The target is a HIT-like protein from the unclassified Parcubacteria group.

Target sequence: MLNSNCIFCKIIKGEIAAQKYYEDDNFLAIFDKAPISNGHLVLFSKNHYNDIQEMPELEWQKLLSLARQLAEKQMAEIKTDGYNLLINQGEAAQSGIPHRPHIHIIPRRFGDGLKIDPR

Starting minibinder sequence: SVNRYTVRKALGSPDKFYIFLMVVDGADEEQVRKAAKKRGISEEKIEKIIEVMKEFYKNYASPESQKYLKKLVEILKN

In silico complex, binder last:
């Protein structure tokens, strides 16, 4: 289900163009507009949910599996040394926007000096 | 591109950084207004934030979107 106020729904509908990394019938991964590292992706379901708990268990399992697959594919393509998968849930995790669950896929390199700080 | 880590350092405030993240993550106008008001941001500054947010979304696909993210950071810093 799509939500007319959601920018990701607008991207899915083609109303707003975005840099897409991966797309199938159920999921979309795009490049983050304020990346932590070069290549930082956000992956989400094409069905609009306002909370992770609204997402059917099977769809959630597929989303997590895809996140790993995309992270490993990207690691090989841009020759990084690792990745972080990050889900921010709730205001304390600096994700107080209950409009759509998404998984961050963050490329990592030895010596990049980055610290994943959810605050 | 505007880097999330650099912005966090530049803003120095968890409250200001939270508003920045809301815009990047596609929050709607009502959500941003409510969160900014709760965090003590002035009504004048809130209107500037909303104006920039609308331009950011309008220009999402283009390099121009990055200019609006930089403008958002400047509004939040002062």
């Amino acid at each position: 289900m799509l939500n007319s106020n959601c920018i990701f729904c607008k991207i899915i509908k083609g109303e707003i163009a975005a840099q897409k990394y991966y797309e199938d019938d159920n999921f979309l991964a795009i490049f983050d507009k304020a990346p932590i590292s070069n290549g930082h992706l956000v992956l989400f379901s094409k069905n609009h949910y306002n909370d992770i708990q609204e997402m059917p268990e099977l769809e959630w399992q597929k989303l997590l599996s895809l996140a790993r697959q995309l992270a490993e594919k990207q690691m090989a393509e841009i020759k990084t040394d690792g990745y972080n998968l990050l889900i921010n849930q709730g205001e304390a995790a600096q994700s107080g926007i209950p409009h759509r669950p998404h998984i961050h896929i963050i490329p990592r390199r030895f010596g990049d000096g980055l610290k994943i700080d959810p605050r | 591109s505007v880097n999330r880590y650099t912005v966090r350092k530049a803003l120095g405030s968890p409250d200001k950084f939270y508003i920045f993240l809301m815009v990047v993550d596609g929050a709607d106008e009502e959500q941003v207004r409510k969160a900014a008001k709760k965090r003590g941001i002035s009504e004048e500054k809130i209107e500037k934030i909303i104006e920039v947010m609308k331009e950011f979304y309008k220009n999402y696909a283009s390099p121009e979107s990055q200019k609006y993210l930089k403008k958002l950071v400047e509004i939040l810093k002062n």

Every structure and binding outcome here is a computed prediction, not a measurement.

## Step 1: Arg4→Glu

Q: True or false: the Arg4→Glu binder is predicted to hold the target less tightly than the starting design, our first baseline.

A: True, its predicted binding is weaker. Arg4, in the binder's first helix, forms a salt bridge with target Asp32 and a hydrogen bond to the backbone of target Ala34. Glutamate keeps the contacts with target Pro35 and Ile36 but loses both of those bonds. A negative side chain is probably a poor match for an aspartate.

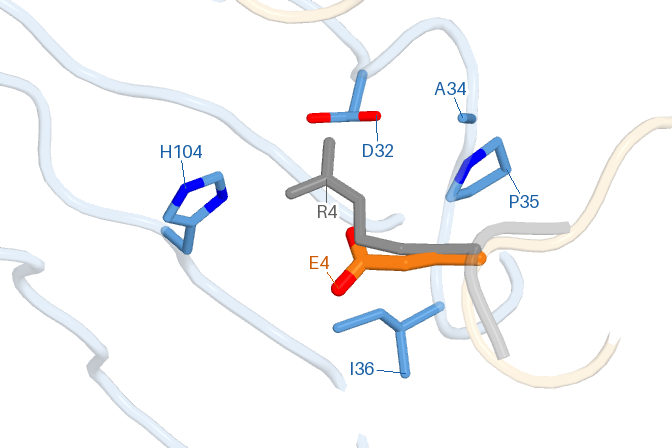
Arg4→Glu near target Asp32, Ala34, Pro35 and Ile36, with the old side chain gray, the new one orange and target residues blue. Each close-up shows one of several predicted models, with close polar atoms joined by dashes; only those that persist from model to model count as bonds in the text.

## Step 2: Arg8→Gln/Arg39→Pro/Tyr60→Arg

Q: Does Arg8→Gln/Arg39→Pro/Tyr60→Arg make this a better predicted binder?

A: No, a far worse one. In the baseline, binder Arg8 and Arg39 pair with target Asp117 and Glu91 respectively, while the binder's loop residue Tyr60 rests on a largely hydrophobic patch around target Ile7, Ile11 and Ile16. The variant cannot be placed reliably, so its contacts are unknown. Lost salt bridges, proline in a helix and charge on a greasy surface could all contribute.

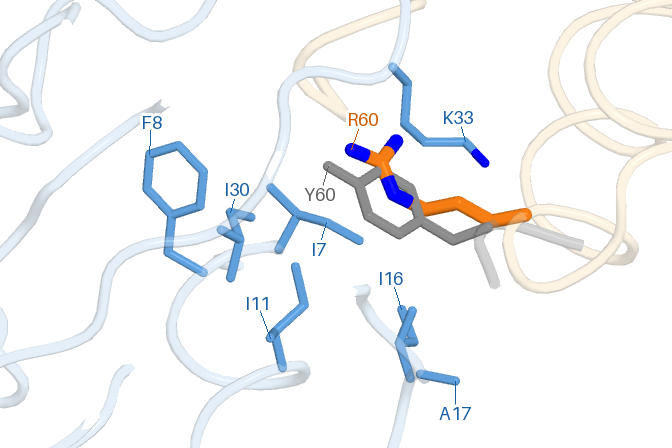
Tyr60→Arg near target Ile7, Ile11, Ile16 and Lys33.

## Step 3: Tyr60→Ile/Ser62→Ala/Gln66→Glu

Q: Which tag fits the predicted binding of Tyr60→Ile/Ser62→Ala/Gln66→Glu: better, worse or tie?

A: Worse, by a wide margin. Binder Ile60 still reaches target Ile16 and Lys33, but no longer covers target Ile7, Ile11 or Ala18. In the binder's fifth helix, Glu66 loses glutamine's hydrogen bond to the target Lys33 backbone, and Ala62 in the preceding loop gives up a glancing contact. The blame may be shared.

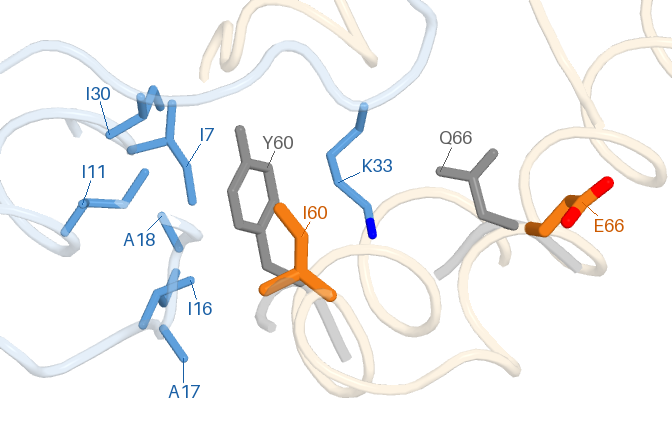
Tyr60→Ile/Gln66→Glu near target Ile7, Ile16, Ala18 and Lys33.

## Step 4: Tyr60→Gln/Ser62→Asp

Q: Is Tyr60→Gln/Ser62→Asp expected to reinforce the interaction?

A: No, it is expected to undermine it severely. Binder Gln60 retains only target Ile16, and binder Asp62 finds no lasting partner. Binder Ser65 and Leu69 also let go of target Lys33. A flexible amide seems a poor substitute for a broad ring, though the added acid may matter too.

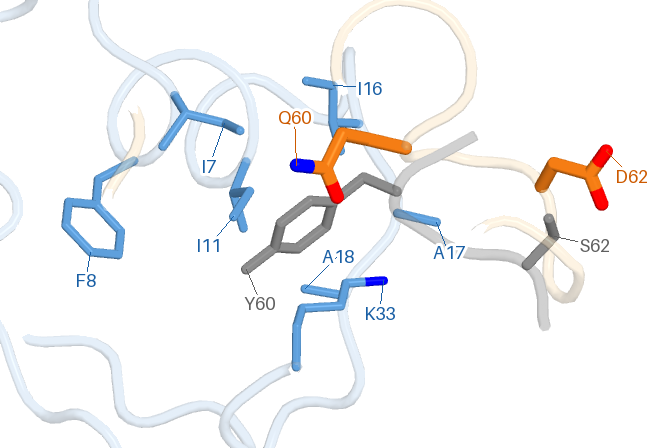
Tyr60→Gln/Ser62→Asp near target Ile11, Ile16 and Lys33.

## Step 5: Arg4→Gly/Ala61→Thr

Q: True or false: Arg4→Gly/Ala61→Thr is modelled to bind less tightly than the baseline.

A: True, far less tightly, and no dependable bound arrangement emerges. Glycine has no side chain to offer target Asp32 and may loosen the binder's first helix. Threonine adds bulk to the binder loop where Ala61 sits against target Ala17. Either edit could be responsible.

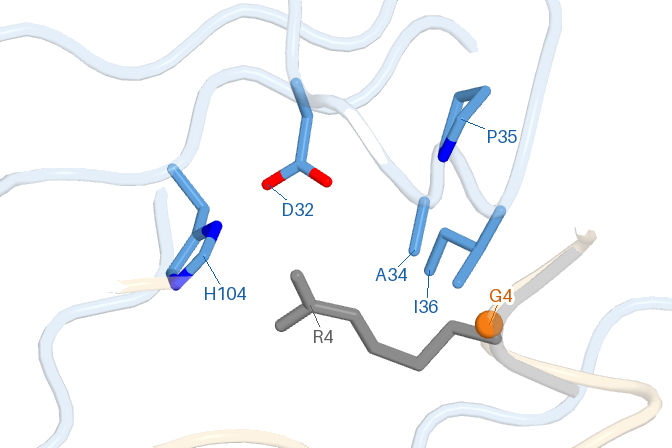
Arg4→Gly near target Asp32, Ala34 and Ile36.

## Step 6: Gln31→Glu

Q: Does Gln31→Glu improve predicted binding?

A: No, it is about the same, and the baseline stays. Gln31, in the binder's third helix, only grazes target Pro98. Glutamate gains a hydrogen bond to target His99, but that bond may do little more than replace those both groups make with water.

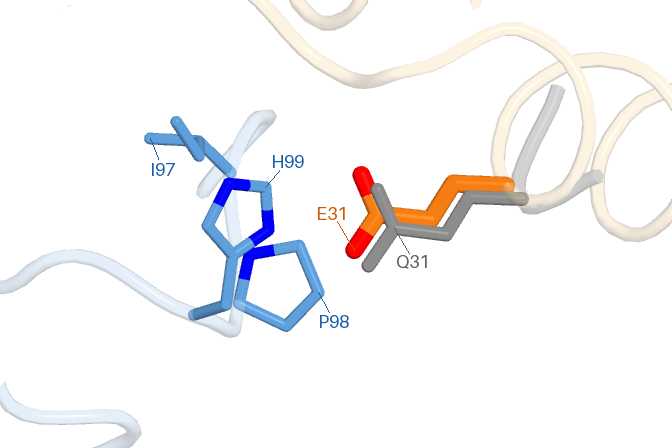
Gln31→Glu near target Ile97, Pro98 and His99.

## Step 7: Phe17→Lys

Q: Better, worse or tie: what is the prediction for Phe17→Lys?

A: Worse. Phe17, in the binder's second helix, just brushes target Gln94. Lysine hydrogen-bonds to that residue and to the backbone of target Arg119. Meanwhile, binder Ser1, Asn3 and Arg4 lose contacts along target Pro35 and Ile36, suggesting that the local gain costs a good fit elsewhere.

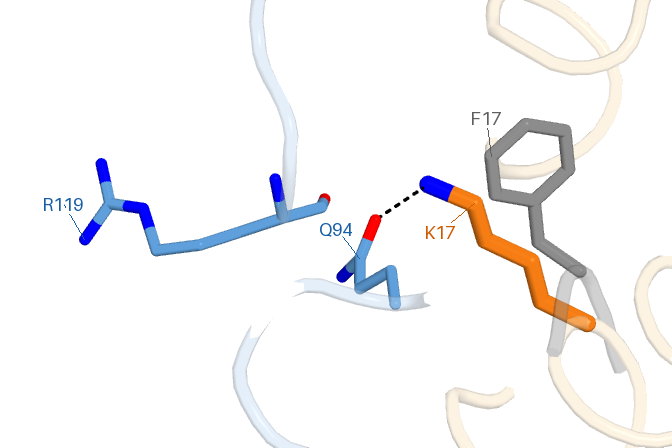
Phe17→Lys near target Gln94 and Arg119.

## Step 8: Asp25→Glu

Q: Is Asp25→Glu predicted to strengthen the interaction?

A: Yes, the prediction improves, and this becomes the baseline. Asp25, in the binder's second helix, lies against target Ile97. Glutamate instead makes light contact with target Phe8, Gln94, Gly96, His102 and His104. The charge is unchanged, so extra reach toward the histidines may help, although such faint contacts do not fully explain the gain.

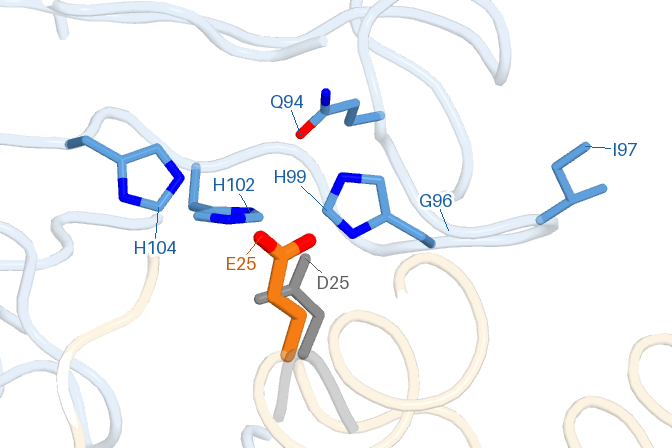
Asp25→Glu near target Gln94, Ile97, His102 and His104.

## Step 9: Arg39→Met

Q: True or false: Arg39→Met loosens predicted binding relative to the baseline.

A: False; predicted binding is roughly equal, and the edit is not kept. Arg39, in the binder's third helix, forms a salt bridge with target Glu91, whereas methionine has no consistent target contact. That charge pair appears dispensable.

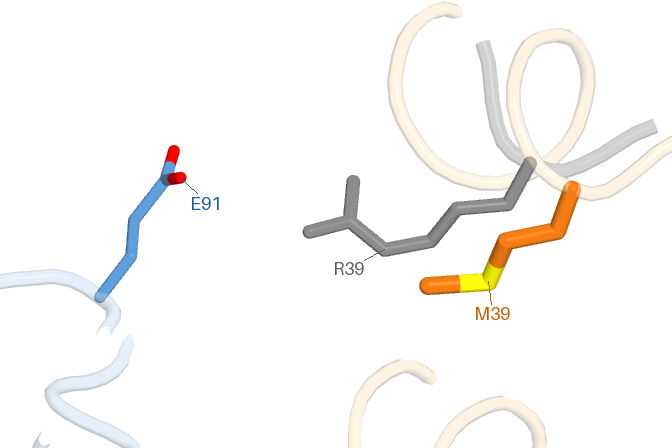
Arg39→Met near target Glu91.

## Step 10: Phe17→Tyr/Glu25→Lys/Gln31→Glu

Q: Does Phe17→Tyr/Glu25→Lys/Gln31→Glu give a better modelled binder?

A: No, a much worse one. Binder Lys25 lies on target Ile97 and Pro98, leaving the histidines that glutamate approaches. Binder Tyr17 only skims target Arg119, binder Glu31 has no stable partner, and binder Arg8 loses its hold on target Arg119. Charge reversal at position 25 is a plausible cause, but it is not tested alone.

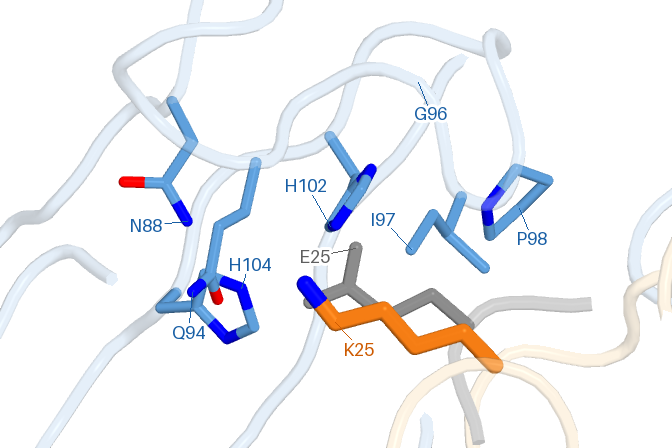
Glu25→Lys near target Ile97, Pro98, His102 and His104.

## Step 11: Arg4→Leu

Q: How should the prediction for Arg4→Leu be tagged: better, worse or tie?

A: Worse. Leucine nestles against target Ala34 and Ile36 and keeps the backbone hydrogen bond with target Pro35. It cannot supply arginine's salt bridge to target Asp32 or its side-chain hydrogen bond, and hydrophobic contact apparently does not make up the difference.

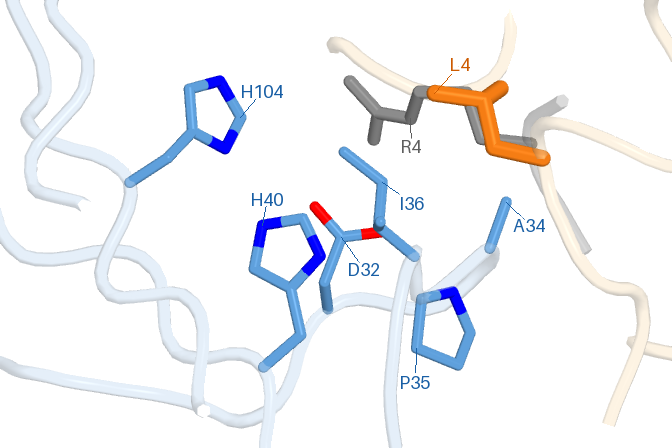
Arg4→Leu near target Asp32, Ala34, Pro35 and Ile36.

## Step 12: Gln31→Trp

Q: Is Gln31→Trp expected to reinforce binding?

A: No, it is expected to leave binding about as it is, so the baseline stands. Where glutamine skims target Ile97 and Pro98, the large ring leans on target His99. Elsewhere, binder Tyr5 trades target Asp117 for Leu114, and binder Arg8 loses its salt bridge. The gains and losses may cancel.

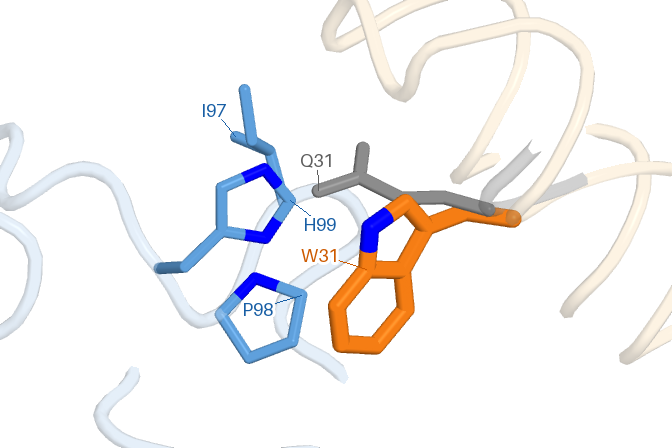
Gln31→Trp near target Ile97, Pro98 and His99.

## Step 13: Asn3→Tyr/Gln31→Glu

Q: True or false: Asn3→Tyr/Gln31→Glu is computed to bind less tightly than the baseline.

A: False; computed binding is tighter, and both edits carry forward. In the binder's opening loop, Asn3 hydrogen-bonds to the backbone of target Pro35 and Ile36, while tyrosine rests against target Pro35 and Ser37. Binder Glu31 bonds to target His99. Aromatic rings pair well with proline, and Gln31→Glu alone ties on an earlier baseline, so the tyrosine is the likelier contributor.

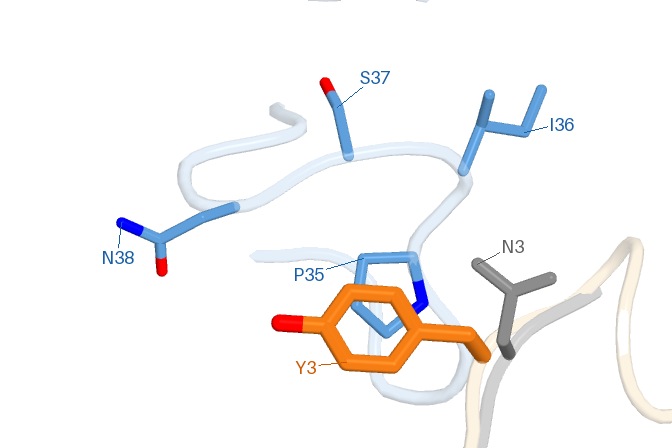
Asn3→Tyr near target Pro35, Ile36 and Ser37.

## Step 14: Arg8→Lys/Asp15→Glu/Tyr57→Trp

Q: Does Arg8→Lys/Asp15→Glu/Tyr57→Trp make a better predicted binder?

A: Yes, it does, and all three edits join the baseline. Lys8, in the binder's first helix, keeps a hydrogen bond to the target Asp117 backbone and exchanges arginine's packing for a salt bridge to that residue. Binder Glu15, like the aspartate before it, has no regular target contact.

In the binder's fourth helix, Trp57 covers target Ile16 as well as Ile7. Binder Tyr60 leaves the isoleucines and hydrogen-bonds to the backbone of target Phe31 and Lys33. The two rings may divide this surface more effectively, but no single edit can take the credit.

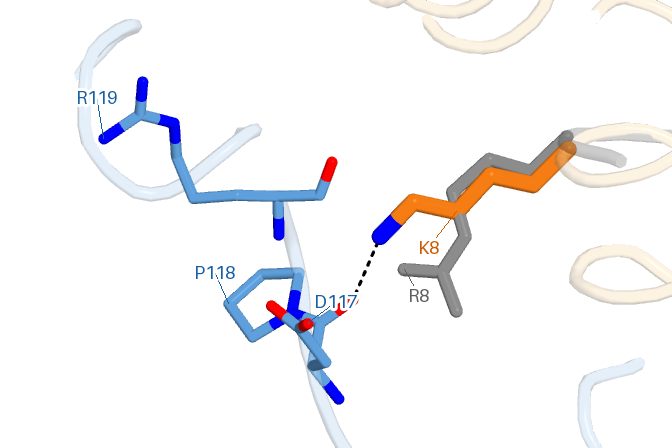
Arg8→Lys near target Asp117, Pro118 and Arg119.

## Step 15: Ala27→Phe

Q: Is the predicted result for Ala27→Phe better, worse or a tie?

A: Better, and the edit is kept. Ala27, in the loop after the binder's second helix, hardly reaches target Gly96 and Ile97. Phenylalanine settles against target Ile97 and His99, probably burying surface that a methyl group leaves open. Binder Tyr5 and Phe17 also gain packing against target Asp117 and Arg119 respectively.

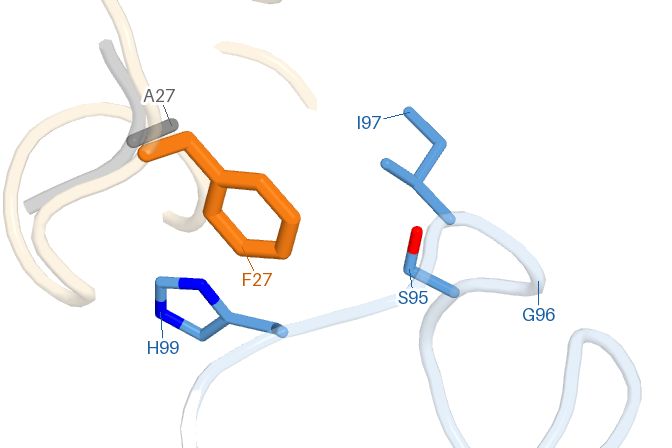
Ala27→Phe near target Gly96, Ile97 and His99.

## Step 16: Ser1→Gln/Val2→Ile/Lys8→Ala

Q: Is the modelled interaction reinforced by Ser1→Gln/Val2→Ile/Lys8→Ala?

A: No, it is predicted to weaken. At the binder's tip, Gln1 adds a hydrogen bond to the target Lys33 backbone, and Ile2 remains as peripheral as valine. Binder Ala8 loses the salt bridge to target Asp117 and the hydrogen bonds to the target backbone at Asp117 and Arg119. That loss is the most visible explanation, though it is not isolated.

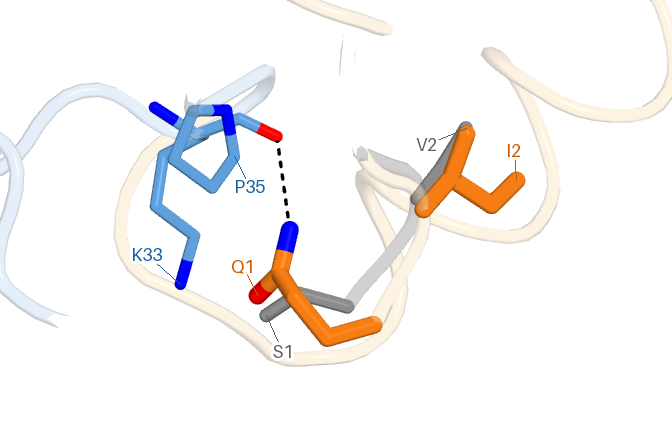
Ser1→Gln/Val2→Ile near target Lys33 and Pro35.

## Step 17: Arg4→Ile

Q: True or false: the Arg4→Ile variant is predicted to bind less tightly than the baseline.

A: True, and the predicted drop is large. Like leucine, isoleucine contacts target Ala34, Pro35 and Ile36 but cannot pair with target Asp32. Binder Lys8 and Tyr18 also lose hydrogen bonds. Branching near the backbone may suit the helix poorly, though the leucine and isoleucine variants face different baselines.

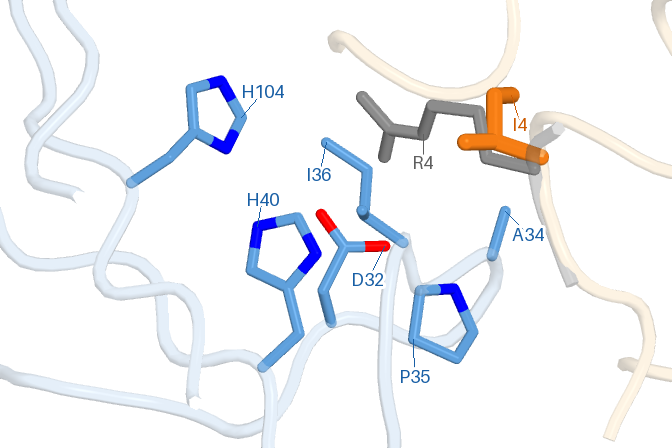
Arg4→Ile near target Asp32, Ala34 and Ile36.

## Step 18: Tyr60→Asp

Q: Does Tyr60→Asp improve the binder's computed grip?

A: No, it makes it far worse. The tyrosine lies against target Ala18 and Lys33 and hydrogen-bonds to the backbone of target Phe31 and Lys33. Aspartate only brushes target Ala17 and Lys33, and new contacts from binder Phe56 and Trp57 do not compensate. This lone edit suggests that the site needs tyrosine's size and reach, consistent with the earlier combinations.

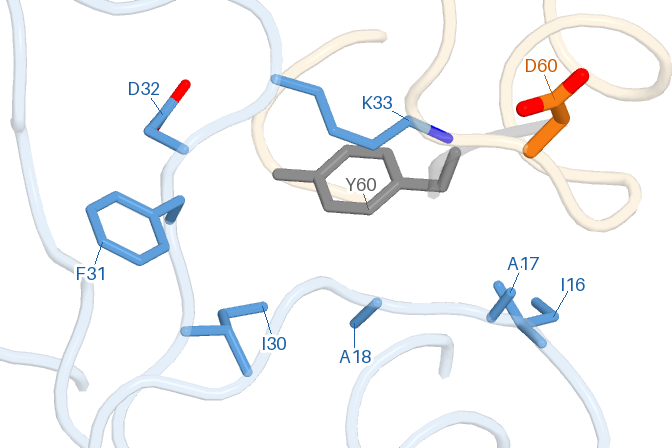
Tyr60→Asp near target Ala17, Ala18, Phe31 and Lys33.

## Step 19: Val2→Met/Leu21→Ala/Glu25→Gln

Q: Which predicted tag does Val2→Met/Leu21→Ala/Glu25→Gln get: better, worse or tie?

A: Worse, and by a lot. Binder Met2 stays marginal, while binder Ala21 loses leucine's contact with target Gln94. Binder Gln25 keeps a backbone hydrogen bond to target His99 but drops the bond to target His102. Removing a negative charge near target Asp32 apparently cannot offset these losses, whose separate costs are unknown.

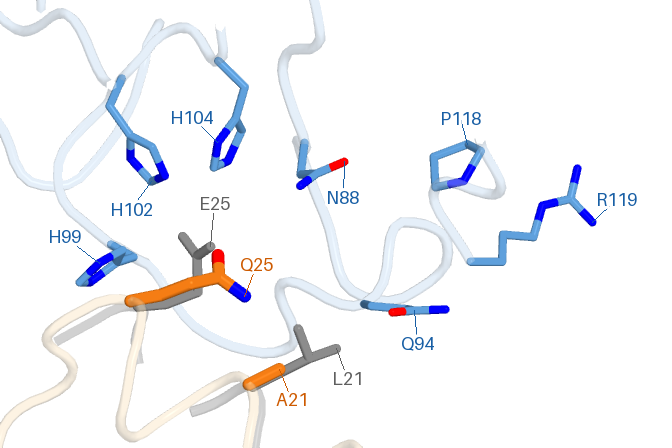
Leu21→Ala/Glu25→Gln near target Gln94, His99 and His102.

## The final design and what this target wants

The best design is the baseline from step 15, carrying Asn3→Tyr/Arg8→Lys/Asp15→Glu/Asp25→Glu/Ala27→Phe/Gln31→Glu/Tyr57→Trp. It is predicted to bind far better than the start, with a confidently modelled interface.

Final sequence: SVYRYTVKKALGSPEKFYIFLMVVEGFDEEEVRKAAKKRGISEEKIEKIIEVMKEFWKNYASPESQKYLKKLVEILKN

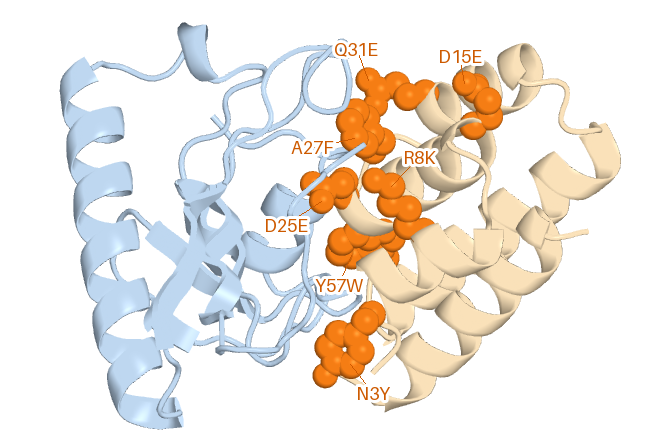
The final complex, with the target pale blue, the binder pale orange and side chains that differ from the start as orange spheres.

The predictions most clearly favor two binder anchors. Position 4 wants arginine, which pairs with target Asp32 and bonds to the nearby backbone. Position 60 wants tyrosine, which combines a broad ring with hydrogen bonding around target Lys33. Every variant that replaces either fares worse.

Single edits also support glutamate at binder position 25, long enough to reach target His102, and phenylalanine at 27, covering target Ile97 and His99. Evidence from combined edits is less direct. It favors binder Tyr3 on target Pro35, binder Lys8 beside target Asp117, binder Leu21 against target Gln94 and binder Trp57 over target Ile7. Binder positions 31 and 39 look more forgiving, since their single edits change little.

The predictions argue against acidic or purely hydrophobic side chains at binder position 4, non-aromatic ones at 60 and lysine at 17. More tentatively, they discourage removing the positive charge at 8 or the negative charge at 25. An extra hydrogen bond is no guarantee of tighter predicted binding, especially when established contacts slip as it forms.